Mutating a minibinder against an actinomycete dihydrofolate reductase

The target is dihydrofolate reductase from Actinomycetes, and the binder is a 64-residue miniprotein. All structures and binding effects here are computed estimates that only experiments could confirm.

Target sequence: MSNTTSSAGRRAASTSPERLGMIWAEAADRIIGKNGAMPWSLPEDLAHFKRTTLGHPVIMGRKTWESFPQKFRPLPERTNIVITRDVASHAELSAAGALPVVSPEEALKVARASSGAEEIWVIGGGEIYAAFAKQANLVVMTVINATPEGDTRSPELSPGWNKSMSEPDTGWLTSANGTKYRIEAWERTA

Starting design: MKKERIKELEKKFTAEEEEENWPMLMYLLLRLQKAARDDDEESDREFEEAERDLDEYLERIRRR

Predicted structure:
Amino acid sequence: MSNTTSSAGRRAASTSPERLGMIWAEAADRIIGKNGAMPWSLPEDLAHFKRTTLGHPVIMGRKTWESFPQKFRPLPERTNIVITRDVASHAELSAAGALPVVSPEEALKVARASSGAEEIWVIGGGEIYAAFAKQANLVVMTVINATPEGDTRSPELSPGWNKSMSEPDTGWLTSANGTKYRIEAWERTA
Amino acid sequence: MKKERIKELEKKFTAEEEEENWPMLMYLLLRLQKAARDDDEESDREFEEAERDLDEYLERIRRR
């Protein structure tokens, strides 16, 4: 039986470039966090996050790794790459199922060697988004209609970014918890 | 004490329940974690509410 993973795995013959995506949820003023934590969560956003990242490597900082409940670390069916300069913590992270690295450059090297690397997803936090902002070519964001206090912002998208998707086309969806939100995809066409 | 309670609550659902219900279970645990950061009365009430919501959710998924 021919298996597409063996033959189709030669994406080097494809004309499509590697997708380096960033995914986040932001509220007013591009707020994505406070004191190392998201000031909100929605079950719909978590379902969207899972659908988007499943099967692909994810790159995160130590605070984002620690923000997940321990039961859900590592995120299943995704290579979990954690950037931290605290090398003393690497043994603990490895034992917990992460691939610890010391730099964004090392993170990309590891991600490219991982299953599902046709898309690589940066999942936070703010310093990690900032480290990849110039290289990323895809942003998927959840826009929360709220004005929470926060100390961490998403990167501003320069003029080269174009919105390629919005759900809904106009207006807002309403979460089961009453929060209004929408999902946008932005792509860089450079 | 709240943080130890969260560890106990994490043990209440099976690997199969985790896999099928990951987004809602994660959401409920994140609510508990947020409410566990402070020790004031409002945070205590939020913790109790999130714990009750988790119990109700587990009952609901087990009836199907």

The binder sits on the target mainly through its second helix. Its Trp22, Pro23, Met26, Leu29 and Leu30 cover a largely hydrophobic surface that includes the target's Leu46, Phe49, Phe68, Pro69 and Phe72. Binder Met24 and Tyr27 lie against target Pro43, while binder Glu10, Phe13 and Glu18 gather around target Lys71. Each variant is one mutation on the template, meaning the best design so far.

1. The p.Met24Leu variant, modelled with the target, is seemingly a weaker binder. In the template, Met24 on the second helix rests against target Pro43. With leucine, the complex has no reliable placement, so there are no new contacts to interpret. Leucine is also hydrophobic, but it is shorter and branched, and may fit less easily than flexible methionine. Met24 stays.

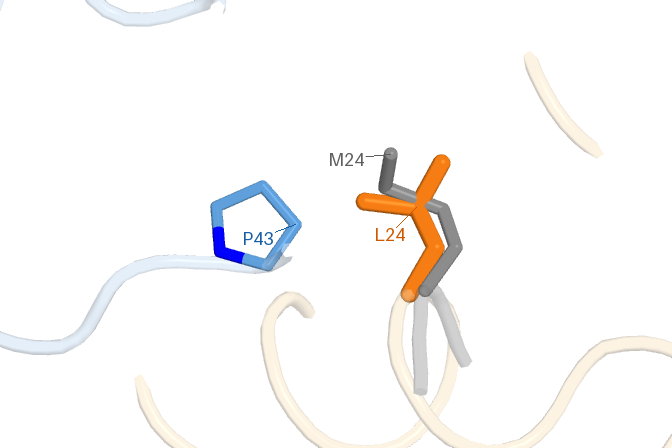
p.Met24Leu beside target Pro43, with the old side chain in gray, the new one in orange and target residues in blue. Only one of the repeated predictions is pictured each time, with dashes for its possible hydrogen bonds; the text counts only contacts that most of the models share.

2. For p.Glu10Tyr, the prediction is a large impairment. Glu10, on the binder's first helix, lies against target Lys71, and the tyrosine variant again yields no trustworthy pose. Replacing an acid beside a lysine with a bulky, neutral ring could cost both charge complementarity and fit, though that is only an inference. The template is unchanged.

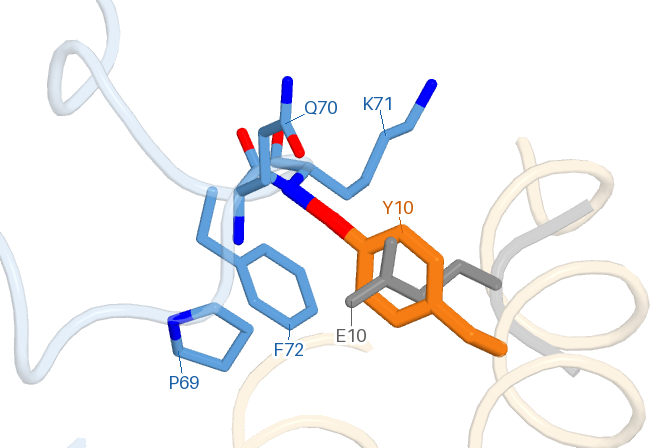
p.Glu10Tyr with target Pro69, Gln70, Lys71 and Phe72.

3. p.Trp22Val is predicted to have a roughly neutral influence on binding. The binder's tryptophan reaches target Phe49, Lys50 and Phe72, whereas valine reaches only Phe72. Binder Phe13 also leaves target Lys71, and binder Glu19 loses its backbone hydrogen bond to target Lys50. In exchange, binder Glu10 gains a backbone hydrogen bond to target Lys71, and binder Leu25 and Tyr27 pick up target Phe72 and Leu46, respectively. These shifts may offset the missing ring. Trp22 is retained.

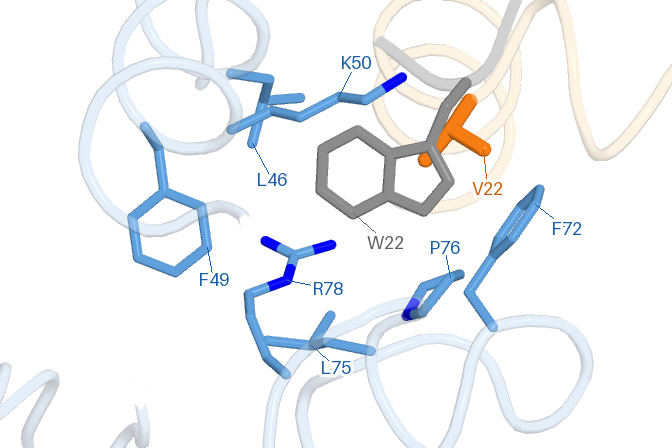
p.Trp22Val among target Leu46, Phe49, Lys50, Phe72, Leu75, Pro76 and Arg78.

4. Against the template, p.Lys34Asn is computed to be better. Lys34, farther along the binder's second helix, hydrogen-bonds to the backbone of target Pro39, and asparagine bonds to the backbone of Met38 instead. Binder Gln33 gains a hydrogen bond to the backbone of target Ser67, and binder Trp22 now meets target Leu46. A short amide suits exposed loop backbone and may let the helix settle more closely. This variant becomes the template.

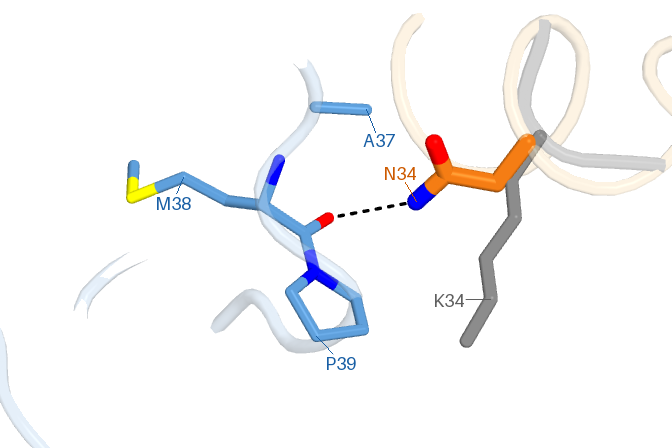
p.Lys34Asn next to target Ala37, Met38 and Pro39.

5. Modelled in the complex, the p.Glu18Trp variant looks like a weaker binder. Binder Glu18 forms a salt bridge with target Lys71 and lies against both Lys71 and Phe72. Tryptophan keeps only Phe72. Binder Trp22 also loses target Leu46 and Phe72, and the bond from binder Gln33 to target Ser67 disappears. The big ring appears to give up a polar interaction while unsettling the rest of the helix, and it is not kept.

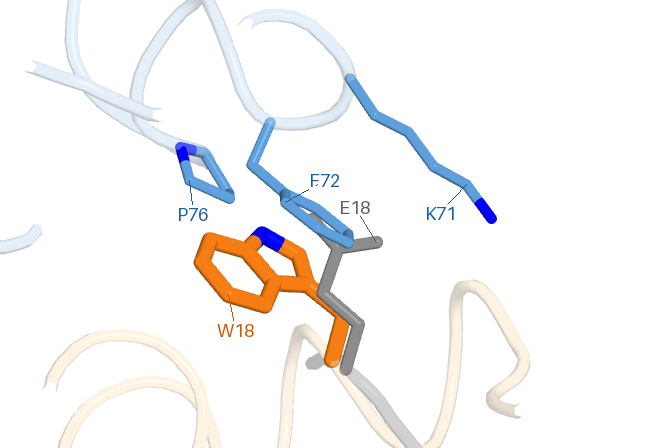
p.Glu18Trp with target Lys71, Phe72 and Pro76.

6. The predicted effect of p.Pro23Ile is an improvement. The binder's proline touches target Leu46 and Ala47, while isoleucine touches Pro43 and Ala47. Binder Trp22 loses target Leu46 and Phe49, but binder Glu19 is no longer close to the like-charged target Glu77. Isoleucine offers a hydrophobic surface and restores the backbone NH that proline lacks, so a more regular helix or reduced repulsion could explain the gain. Ile23 joins Asn34 in the template.

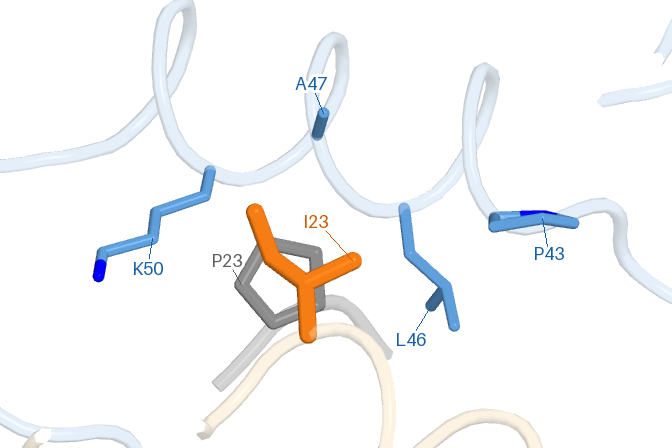
p.Pro23Ile facing target Pro43, Leu46, Ala47 and Lys50.

7. In the model, p.Glu18Gln favors binding to the target. The salt bridge to target Lys71 goes, but glutamine still lies against Lys71 and Phe72 and hydrogen-bonds to the Lys71 backbone. Binder Glu10 and Phe13 each gain a backbone hydrogen bond to that lysine too. Glutamine is about the size of glutamate but can donate hydrogen bonds, which seems more useful here than the charge. Gln18 is carried forward.

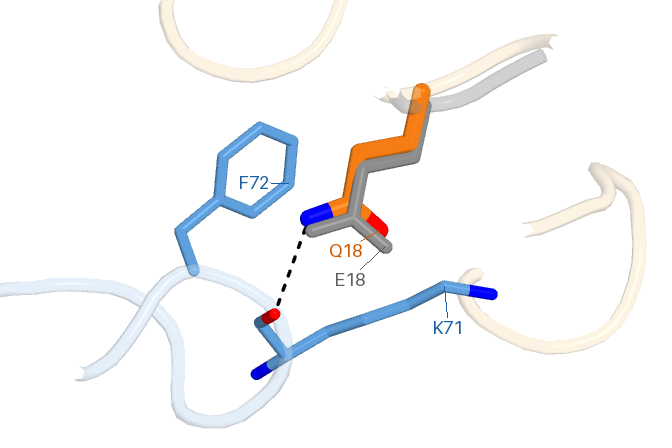
p.Glu18Gln beside target Lys71 and Phe72.

8. Compared with the template, p.Leu25Phe has worse predicted binding. Binder residue 25 sits on the second helix against target Phe72 with either side chain, so the contacts do not explain the drop. The larger ring finds no additional partner, and Leu25 stays.

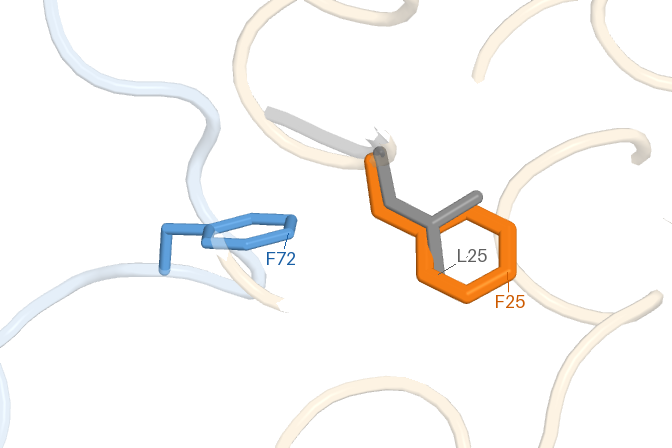
p.Leu25Phe against target Phe72.

9. The p.Gln18Tyr variant, modelled on the target, appears to be a much weaker binder. Tyrosine still touches target Lys71 and Phe72 but lacks glutamine's hydrogen bond to the Lys71 backbone. Binder Phe13 loses target Phe72, and binder Trp22 loses target Leu75 and Pro76. As with tryptophan at this position, an aromatic ring seems to sacrifice a polar link and displace its neighbors. The template keeps Gln18.

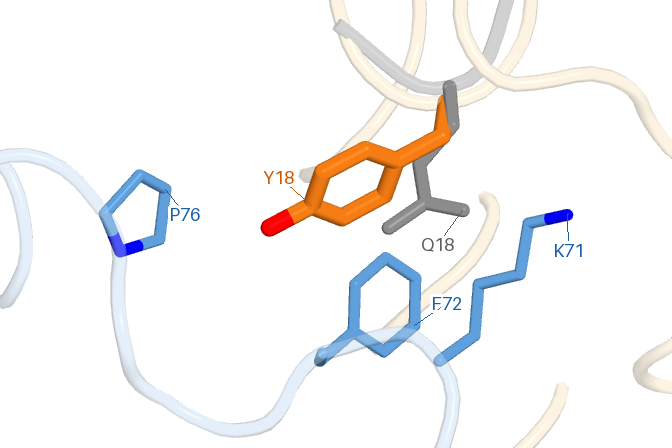
p.Gln18Tyr with target Lys71, Phe72 and Pro76.

10. For p.Leu29Val, the prediction is probably a wash. Binder Leu29 rests on target Pro69, and valine touches both Pro69 and Phe72. Meanwhile, binder Met26 loses target Pro69, and binder Glu10 loses its backbone hydrogen bond to target Lys71. A smaller aliphatic residue seems tolerated here, but with no net gain, Leu29 remains.

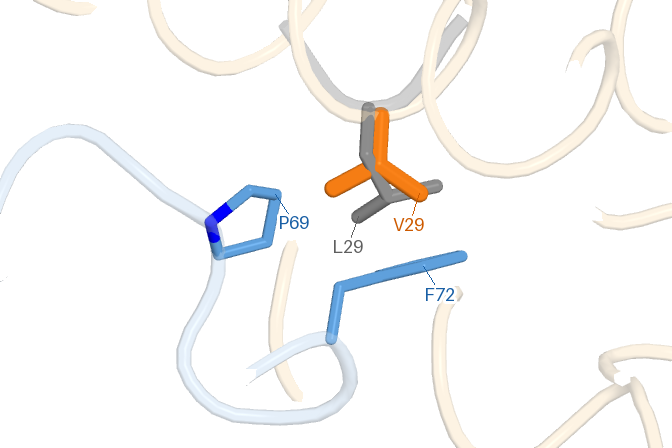
p.Leu29Val near target Pro69 and Phe72.

11. p.Arg37Gln is expected to have little influence on binding. Arg37, late in the binder's second helix, lies against target Ala37, whereas glutamine only grazes target Asn35. Binder Ile23 gains contact with target Leu46 and Lys50. Either that compensates or this edge of the interface contributes little. The template is unchanged.

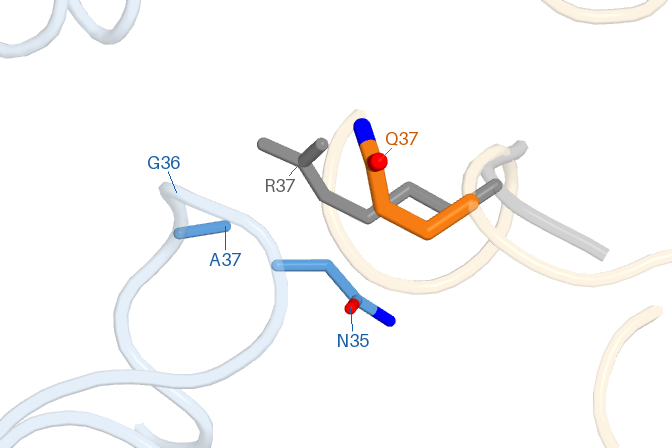
p.Arg37Gln by target Asn35, Gly36 and Ala37.

12. Tested against the current template, p.Glu10Tyr is computed to be far worse. This time there is a pose to inspect. Binder Glu10 touches target Lys71 and makes a backbone hydrogen bond to it, while tyrosine touches Lys71 and Phe72 without that bond. The backbone bond from binder Phe13 to Lys71 also goes, as does the bond from binder Tyr27 to target Asn177. The added aromatic contact apparently cannot make up for these losses, so Glu10 stays.

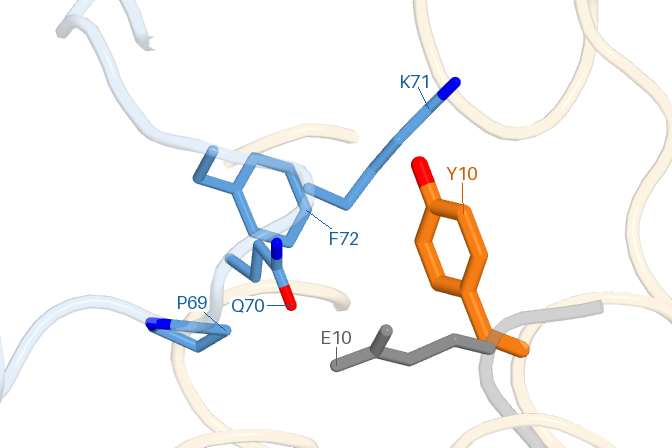
p.Glu10Tyr alongside target Pro69, Gln70, Lys71 and Phe72.

13. The modelled p.Met26Tyr variant is seemingly a weaker binder. Met26, in the middle of the binding helix, reaches target Leu46, Phe68, Pro69 and Phe72. Tyrosine keeps all but Phe68. Binder Ile23 gains target Leu46 and Lys50, but binder Tyr27 loses its hydrogen bond to target Asn177. A rigid ring with a polar tip probably fits this hydrophobic patch less well than a flexible chain. It is not adopted.

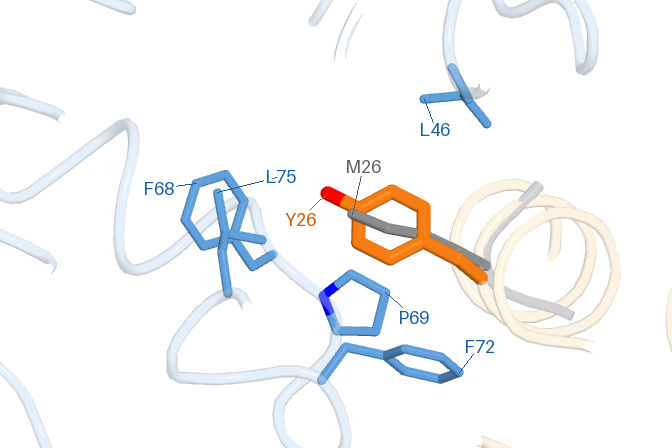
p.Met26Tyr among target Leu46, Phe68, Pro69, Phe72 and Leu75.

14. For p.Met26Ser, the model indicates a severe impairment. Of methionine's target partners, serine keeps only Phe72, abandoning Leu46, Phe68 and Pro69. A small polar side chain likely leaves the patch underfilled. Taken with the tyrosine result, this suggests the position needs both nonpolar bulk and a suitable shape. Met26 remains.

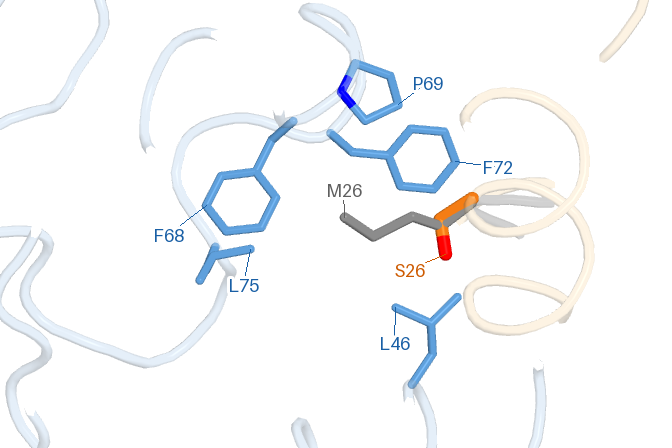
p.Met26Ser with target Leu46, Phe68, Pro69, Phe72 and Leu75.

15. p.Tyr27Pro is predicted to strongly disfavor binding. Binder Tyr27 lies along target Ser41, Leu42 and Pro43 and hydrogen-bonds to Asn177. With proline, the binder cannot be placed with any certainty. The mutation removes the ring and hydroxyl and may also kink the helix, and these effects cannot be separated here. Tyr27 is kept.

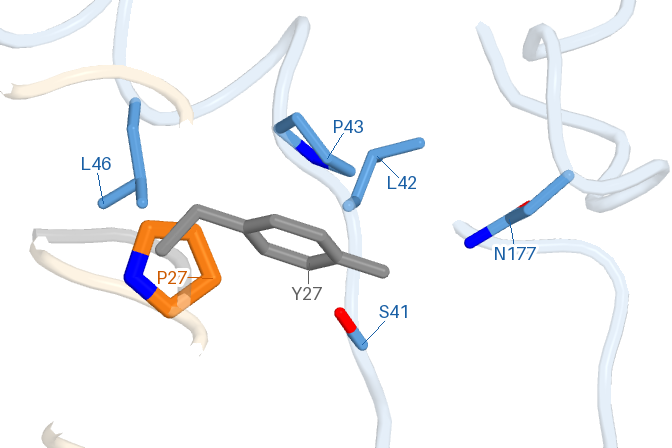
p.Tyr27Pro near target Ser41, Leu42, Pro43, Leu46 and Asn177.

The best design overall is variant 7, carrying p.Glu18Gln, p.Pro23Ile and p.Lys34Asn. Its predicted binding is far better than that of the starting design, and its interface is modelled with confidence.

Final design: MKKERIKELEKKFTAEEQEENWIMLMYLLLRLQNAARDDDEESDREFEEAERDLDEYLERIRRR

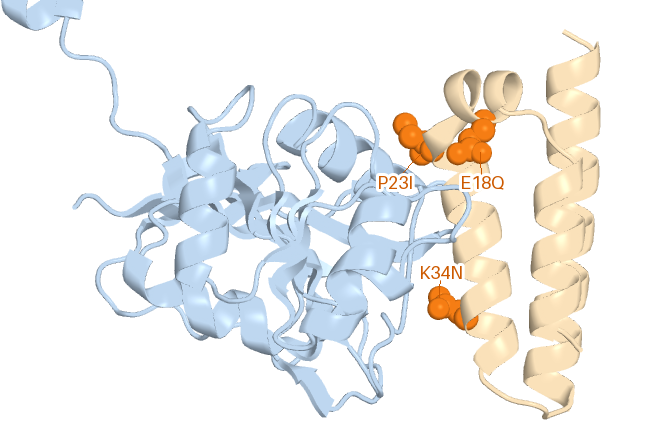
The final complex, with the target in pale blue, the binder in pale orange and side chains that differ from the start as orange spheres.

For this target, the predictions favor a helix with a hydrophobic middle and polar flanks. On the binder, that means flexible, nonpolar Met26 against target Leu46, Phe68, Pro69 and Phe72, supported by Leu25 and Leu30. Binder Ile23, Met24 and Tyr27 cover target Pro43, with the tyrosine also bonding to Asn177. Around target Lys71, the models favor backbone hydrogen bonding involving binder Glu10, Phe13 and Gln18, with an amide at 18 preferred to an acid. Asparagine is favored over lysine at binder position 34, although its bond to target Met38 is not among the final contacts.

Binder positions 22, 29 and 37 each tolerate the smaller residue tried. The predictions argue against the aromatic replacements tested at 10, 18, 25 and 26, leucine at 24, serine at 26, and proline at 23 or 27.